User: The target is metalloproteinase inhibitor 1 from Colubroidea.

Target sequence: MDTTKSHGFFLATFLVLMFLGELTEACKCKQITLKDACCTHDFVMRTQFTGVKQDPASPSYMNINIFSIQPVQVFKGPKLVKNARVLYSPESQSHCGYLHRGRLIGEEYLISGSVVENRLQIKLCDFARRWDKVSDKQKVDLKSVVDKNCSTICAKL

Starting minibinder: QKYGLSILSNLTVEEAKSFLDDIEELIDSAPFQSVEAEDVYAYLLRNGYIVVVGPDKDDPDERVALRYTKEQIKDLIKYYREKLSQ

Modelled complex:
Amino acid sequence: MDTTKSHGFFLATFLVLMFLGELTEACKCKQITLKDACCTHDFVMRTQFTGVKQDPASPSYMNINIFSIQPVQVFKGPKLVKNARVLYSPESQSHCGYLHRGRLIGEEYLISGSVVENRLQIKLCDFARRWDKVSDKQKVDLKSVVDKNCSTICAKL
Amino acid sequence: QKYGLSILSNLTVEEAKSFLDDIEELIDSAPFQSVEAEDVYAYLLRNGYIVVVGPDKDDPDERVALRYTKEQIKDLIKYYREKLSQ
């Protein structure tokens, strides 16, 4: 086997994440809890996803993905959130882009993110969970914050 | 090696084999599809790259996203299947 083929044999068998991290571009971020997202992120909402495309204005060093969304319920955020139809996800070596887990269409998701220049933005470690996997306790907590824009939850921290 | 064992300890042999099968199917599917096993998942980008996401080996609260070409991920699947068969 020549030297070019030996790259594959150095990839670790039991270290899928670490094995992959040794040979390729990596991005790290701290996974946020729903409470912390409610306290520190600009929006928290339940939404459908209806599509995705790459922004044609993406520069060569950054992929900007545009998700089509239909908000179902807004738990936190400025008024523009409930009428939003797109969600931006920049991805590069220095930006952990949002990677949609599971089926894009046909499910509802609880998500959090930022409002940047009047645009909704989501990143890899922002909160994202399929609605049917959100716990009953989390759903109760979300109902308690609708009028308070998360302030009650944040006081408990 | 020792350095990444925390993520692998969360998957049984059967879960790992199923995840590798799912990744192999993902390679030929439509972009922006994903497959998952416990807290690890793989995602197909529009340009044909596969991104694998999971917890950091030293800090389970951190997520690491690793980007691979289709050729790289195919080599990983082959190698890992051989190891799991032992």
């Amino acid at each position: 086997m020549d030297t070019t083929k030996s790259h594959g044999f150095f990839l670790a068998t039991f270290l899928v994440l670490m094995f992959l991290g040794e040979l390729t571009e990596a991005c790290k971020c701290k996974q946020i809890t729903l409470k912390d997202a409610c306290c520190t992120h600009d929006f928290v909402m339940r939404t459908q996803f209806t599509g995705v495309k790459q922004d044609p204005a993406s520069p060569s060093y950054m992929n900007i993905n545009i998700f089509s969304i239909q908000p179902v319920q807004v738990f936190k955020g400025p008024k523009l959130v409930k009428n939003a139809r797109v969600l931006y996800s920049p991805e590069s070596q220095s930006h952990c882009g949002y990677l949609h887990r599971g089926r894009l269409i046909g499910e509802e998701y609880l998500i959090s993110g930022s409002v940047v220049e009047n645009r909704l933005q989501i990143k890899l470690c922002d909160f994202a969970r399929r609605w049917d996997k959100v716990s009953d306790k989390q759903k109760v907590d979300l109902k308690s914050v609708v009028d308070k824009n998360c302030s009650t939850i944040c006081a408990k921290l | 090696q020792k350095y990444g064992l925390s993520i692998l300890s969360n998957l049984t042999v059967e879960e790992a084999k199923s995840f590798l099968d799912d990744i192999e199917e993902l390679i030929d599917s439509a972009p922006f599809q994903s497959v998952e096993a416990e807290d690890v998942y793989a995602y197909l980008l529009r340009n044909g790259y596969i991104v694998v996401v999971g917890p950091d080996k030293d800090d389970p609260d951190e997520r690491v996203a690793l980007r691979y070409t289709k050729e790289q991920i195919k080599d990983l699947i082959k190698y890992y299947r051989e190891k799991l068969s032992q």

Advisor: All structures and outcomes here come from computation, not from experiment.

User: Does S34V+E36P+R63F+A65K in the binder enhance affinity, reduce it, or neither?

Advisor: It greatly reduces predicted affinity. In the starting binder, S34 hydrogen-bonds to target H100 and G102, E36 salt-bridges target R101, and R63 and A65 pair backbones with target C29 and C27. The variant cannot be placed reliably. Proline may disrupt the first strand, but all four mutations alter contacting residues.

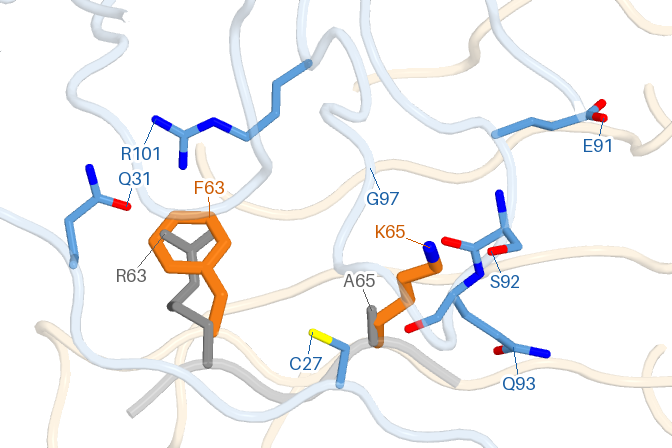
A65K and R63F near target C27, Q31 and E91, with old side chains gray, new ones orange and target residues blue. Throughout, dashed lines are the polar contacts of just the one model drawn; a bond that most other predictions lack is treated as absent in the text.

User: Is F32Y+D61N+E62F+K74R favourable for binding?

Advisor: No, it is predicted to be unfavourable. Binder F32 originally rests against target V52 and N65, and D61 against target K30. The new pose is uncertain. Removing two acids near the target's K28 and K30 may weaken electrostatic attraction.

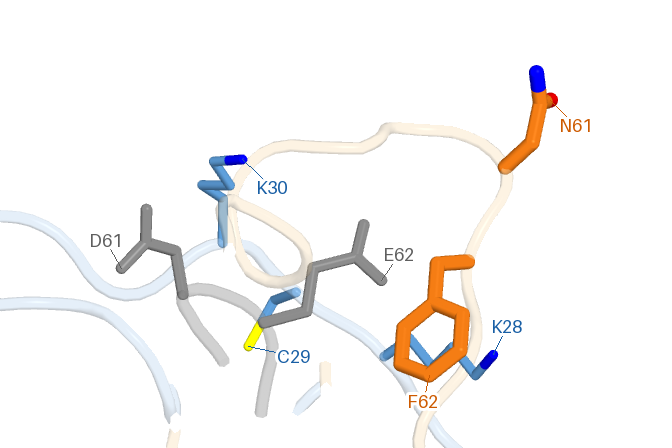
D61N and E62F overlaid on the earlier pose, beside target K28, C29 and K30.

User: Does Y41F+L45H+R46K+R63I bind worse than the incumbent?

Advisor: No, it is predicted to bind better and becomes the incumbent. In a shifted pose, binder I63 keeps the backbone bond to target C29 and packs against Q31 and C125. Binder H45 gains a hydrogen bond to target E91, and K46 reaches target N63 as well as Q54. Binder F41 loses its hydrogen bond but still covers target L99 and R101. No single mutation can take the credit.

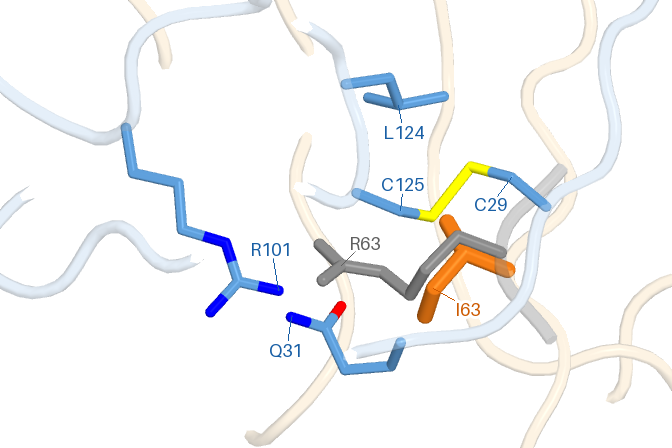
R63I among target C29, Q31, L124 and C125.

User: Your call on K46R+E62V: keep, cut, or indifferent?

Advisor: Cut; modelled binding worsens. Binder K46 lies against target Q54 and N63, and E62 against target K30. No dependable pose emerges, though losing an acid beside that lysine is a plausible cost.

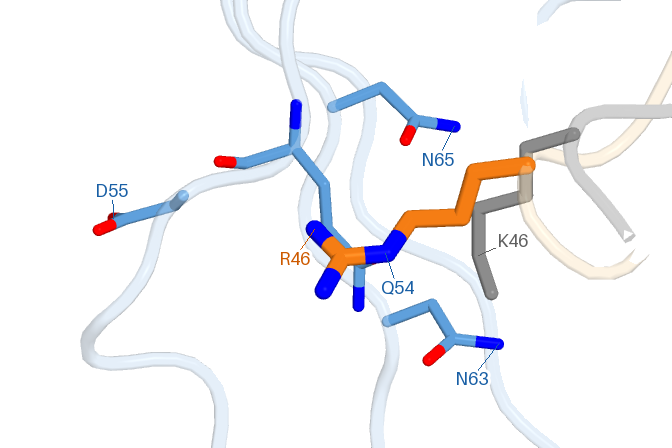
K46R overlaid on the earlier pose, near target Q54 and N63.

User: How would you classify K2R+Y43D?

Advisor: As affinity-reducing, by prediction. Binder K2 has no stable contact, whereas Y43 covers target L99 and H100. The new contacts are unresolved, but a small, charged aspartate probably cannot replace that aromatic packing.

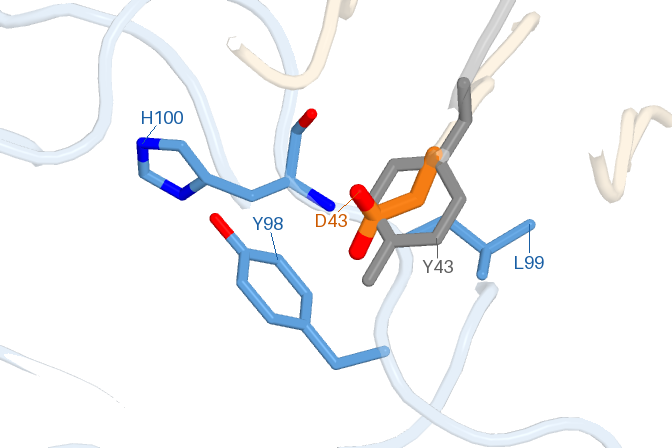
Y43D overlaid on the earlier pose, beside target Y98, L99 and H100.

User: Is Y3E+F41Y+I63R+A65S a favourable change?

Advisor: No, the prediction is strongly unfavourable. It reverses two mutations from round three and alters binder A65, which pairs with target C27. Added polarity may suit this strand pairing poorly, although there is no trustworthy pose to confirm it.

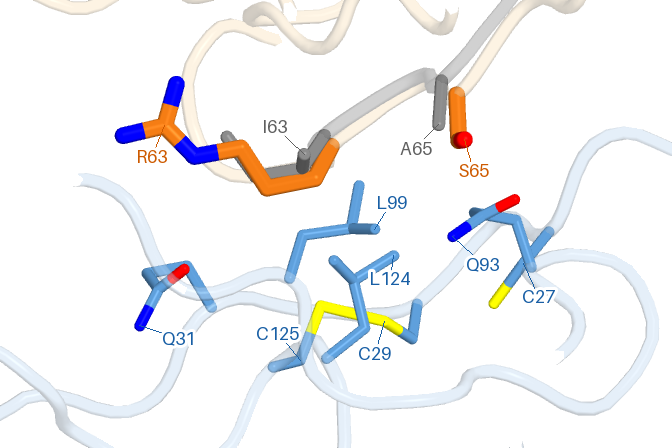
I63R and A65S near target C27, C29, Q31 and C125.

User: Is F32L+S34A+H45K+D61N worse than the incumbent?

Advisor: Yes, it is expected to bind worse. The binder gives up the ring against target V52, the hydroxyl bonding to target H100 and G102, and the histidine bonding to target E91. With the new arrangement uncertain, any of these could matter.

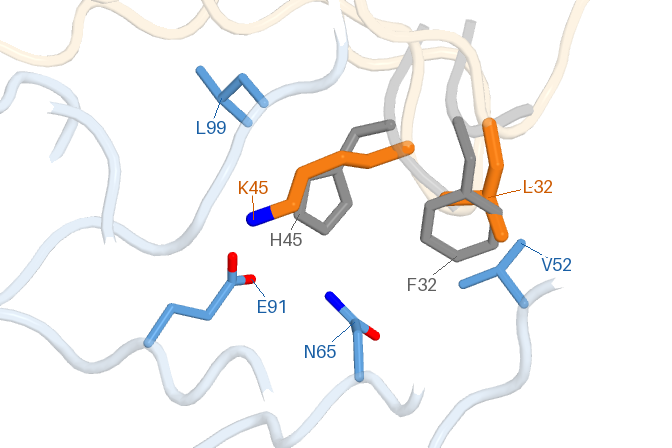
H45K and F32L overlaid on the earlier pose, with target V52, N65 and E91.

User: Keep or cut S34F+Y43F+A65G+Y80Q?

Advisor: Cut; predicted binding falls sharply, and the variant finds no convincing placement. Binder S34 again loses its hydroxyl, and glycine at 65 may loosen the strand paired with target C27. Binder Y43 also contacts the target, while Y80 has no steady partner in the incumbent.

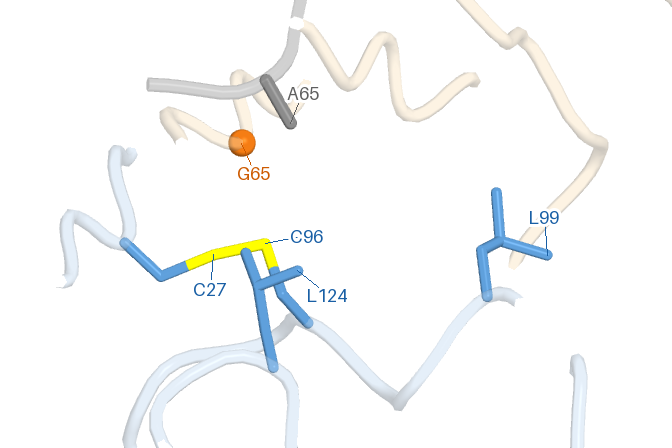
A65G beside target C27, C96, L99 and L124.

User: Is D56E affinity-enhancing, affinity-reducing, or neutral?

Advisor: Affinity-reducing, as modelled. Either acid in this binder loop only grazes target K28, so local contacts don't explain it. The pose moves, however: binder R67 gains a salt bridge to target E91, while S34 loses its bond to target H100, and F32 and E36 lose some packing.

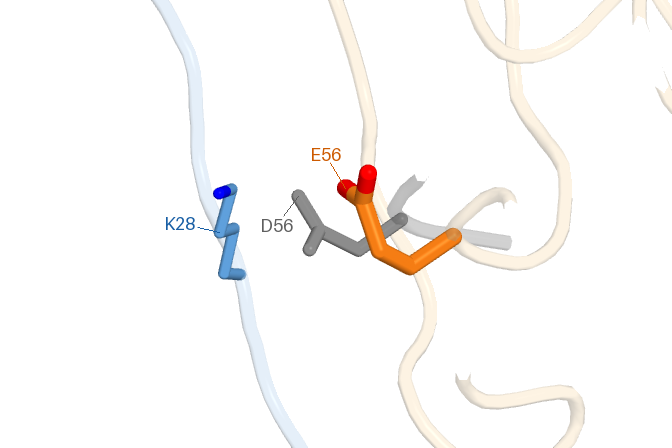
D56E beside target K28.

User: Does I63P favour binding?

Advisor: No, it is computed to be highly unfavourable. Binder I63 pairs backbones with target C29 and lies against Q31 and C125. The variant's pose is unresolved, but proline lacks an amide hydrogen and fits strands poorly, so it probably breaks that pairing.

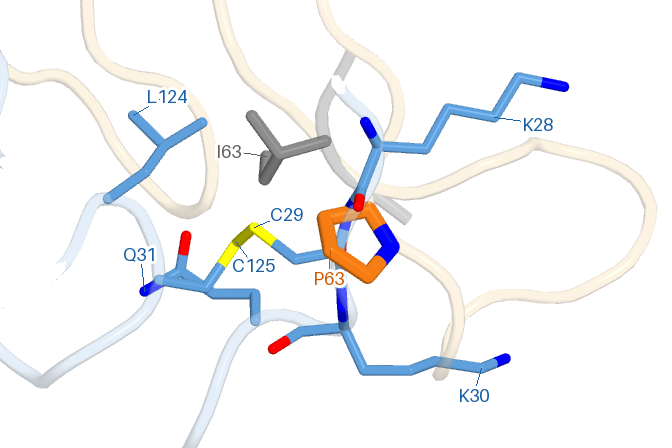
I63P overlaid on the earlier pose, near target C29, Q31 and C125.

User: Does A30P bind worse than the incumbent?

Advisor: No, predicted binding is far better, and the mutation carries forward. Neither residue at this binder loop position steadily touches the target, so contacts offer no explanation. Proline may stiffen the loop leading into the first strand.

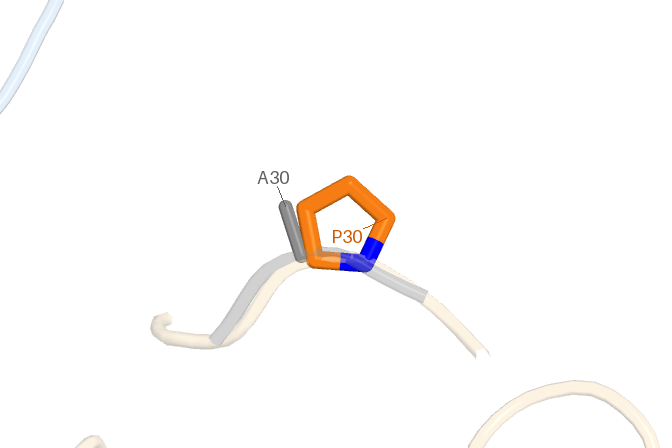
A30P with the old binder overlaid on the new pose and no target residue close enough to draw.

User: What about Y3L+Y79F: keep, cut, or indifferent?

Advisor: Indifferent; modelled binding is about flat, so the incumbent stays. As the pose shifts, binder position 3 loses contact with target A26 and K28, and position 79 trades target F14 and M18 for T13. These contacts may contribute little, or the changes may offset each other.

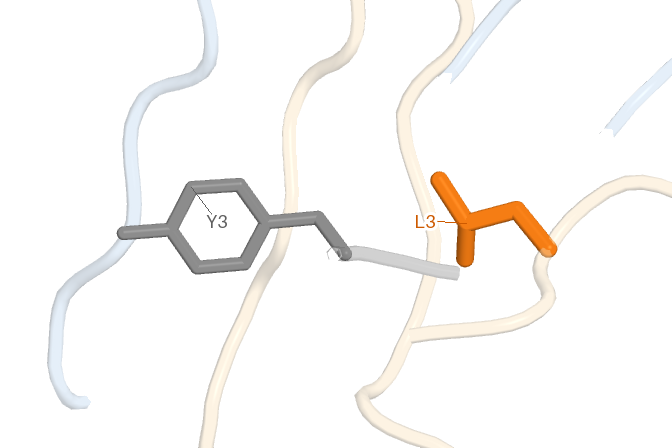
Y3L with the old binder overlaid on the new pose and no target residue in view.

User: Classify K2Q+L66F+Q72S+L76P for me.

Advisor: Strongly affinity-reducing, by prediction. Binder F66 still meets target A26, and Q2 reaches target L20, but position 76 loses target M18. The binder shifts, and its S34 loses bonds to target H100 and G102. Proline may distort the third helix, though this round doesn't isolate it.

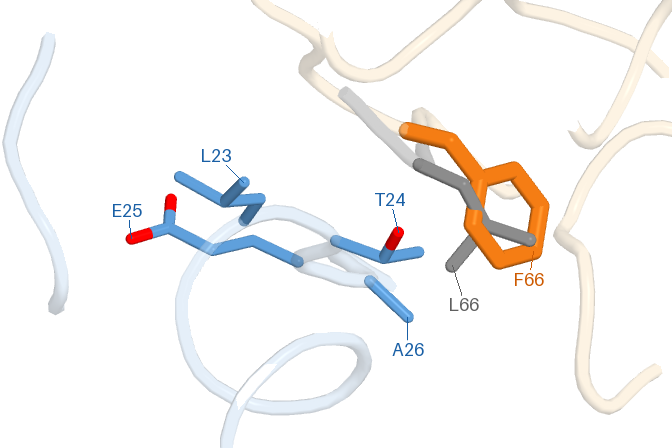
L66F near target L23, T24, E25 and A26.

User: Is L66K favourable?

Advisor: No, it is predicted to be very unfavourable. Binder L66 packs against target A26, whereas lysine only brushes E25 and A26. This spot appears to need nonpolar packing, despite the neighbouring acid.

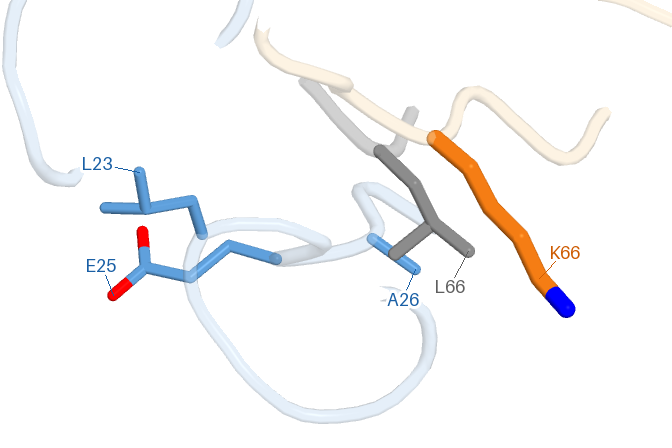
L66K beside target L23, E25 and A26.

User: Is K2S+E36S+K57I+L84M worse than the incumbent?

Advisor: Yes, computed binding is much worse. Of these binder residues, only E36 has steady contacts, lying against target R101 and salt-bridging K133. Serine keeps neither, and in the altered pose binder S34 loses bonds to target H100 and G102. The glutamate may help anchor the first strand.

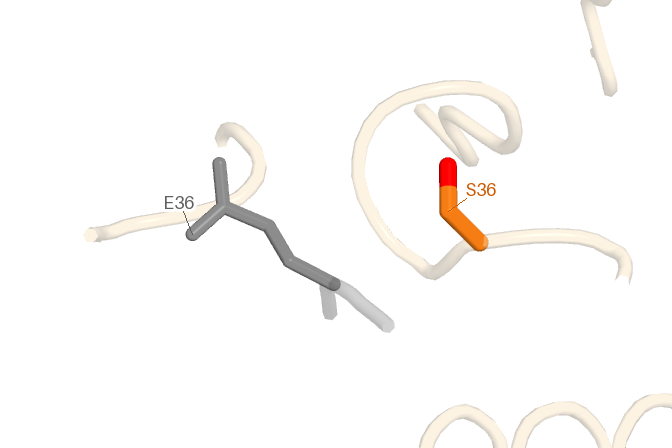
E36S with the old binder overlaid on the new pose and no target residue near enough to show.

User: Give me a call on F32Y+V51S.

Advisor: Keep; predicted binding improves, making this the incumbent. Binder Y32 retains the packing against target V52, while S51 has less contact with target L99 than valine does. The contacts don't explain the gain, and neither mutation is tested alone.

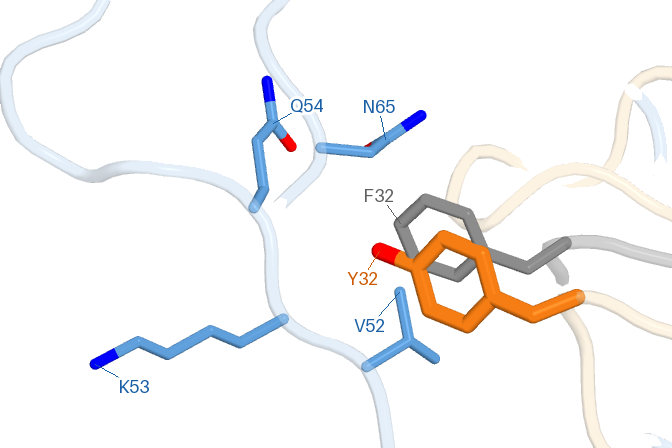
F32Y near target V52, K53, Q54 and N65.

User: How does Y32R+S34F+R67H+Q72V affect affinity?

Advisor: It reduces modelled affinity. Binder positions 32 and 72 lose target V52 and F19, respectively. Binder F34 replaces hydrogen bonds with packing against target R101 and G102, and H67 meets target S92 and Q93 instead of salt-bridging E91. New contacts in the shifted pose apparently fail to compensate.

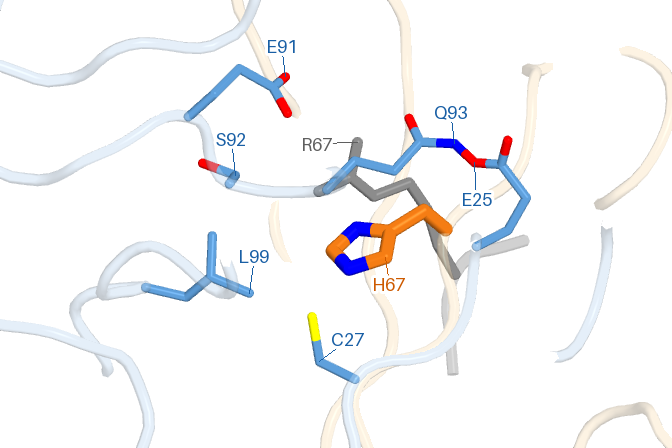
R67H among target E25, E91, S92 and Q93.

User: Which design is best overall, and what does this target want?

Advisor: The best carries A30P+F32Y+Y41F+L45H+R46K+V51S+R63I. It has a confidently modelled interface and is predicted to bind far better than the start.

Final sequence: QKYGLSILSNLTVEEAKSFLDDIEELIDSPPYQSVEAEDVFAYLHKNGYISVVGPDKDDPDEIVALRYTKEQIKDLIKYYREKLSQ

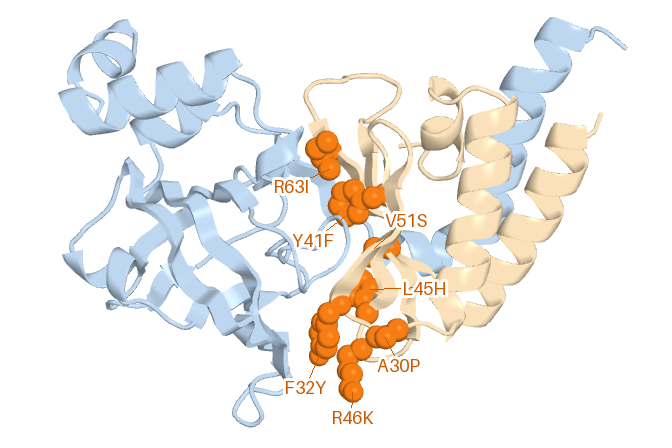
The final complex, with the target pale blue, the binder pale orange and side chains that differ from the start as orange spheres.

The predictions favour a binder strand and adjoining loop whose backbone at 65, 63 and 61 pairs with target C27, C29 and Q31. Along it, they favour isoleucine at 63, alanine at 65, leucine at 66 against target A26, and arginine at 67 reaching target E91. Binder acids D56 and E62 complement target K28.

Across the neighbouring strands, they favour serine at 34 to bond with the backbone of target H100 and G102, glutamate at 36 near target R101 and R130, and aromatic rings at 32 against target V52 and at 41 and 43 over target L99. Binder Y68, L76 and Y80 add hydrophobic contact with target F19 and L15. Many of these preferences rest on contacts or combined mutations, so they remain tentative.

Proline improves predicted binding in the binder loop at 30, but is best avoided in the paired strand at 63. The predictions also disfavour lysine at 66, a longer acid at 56, and every tested combination that replaces binder S34 or A65.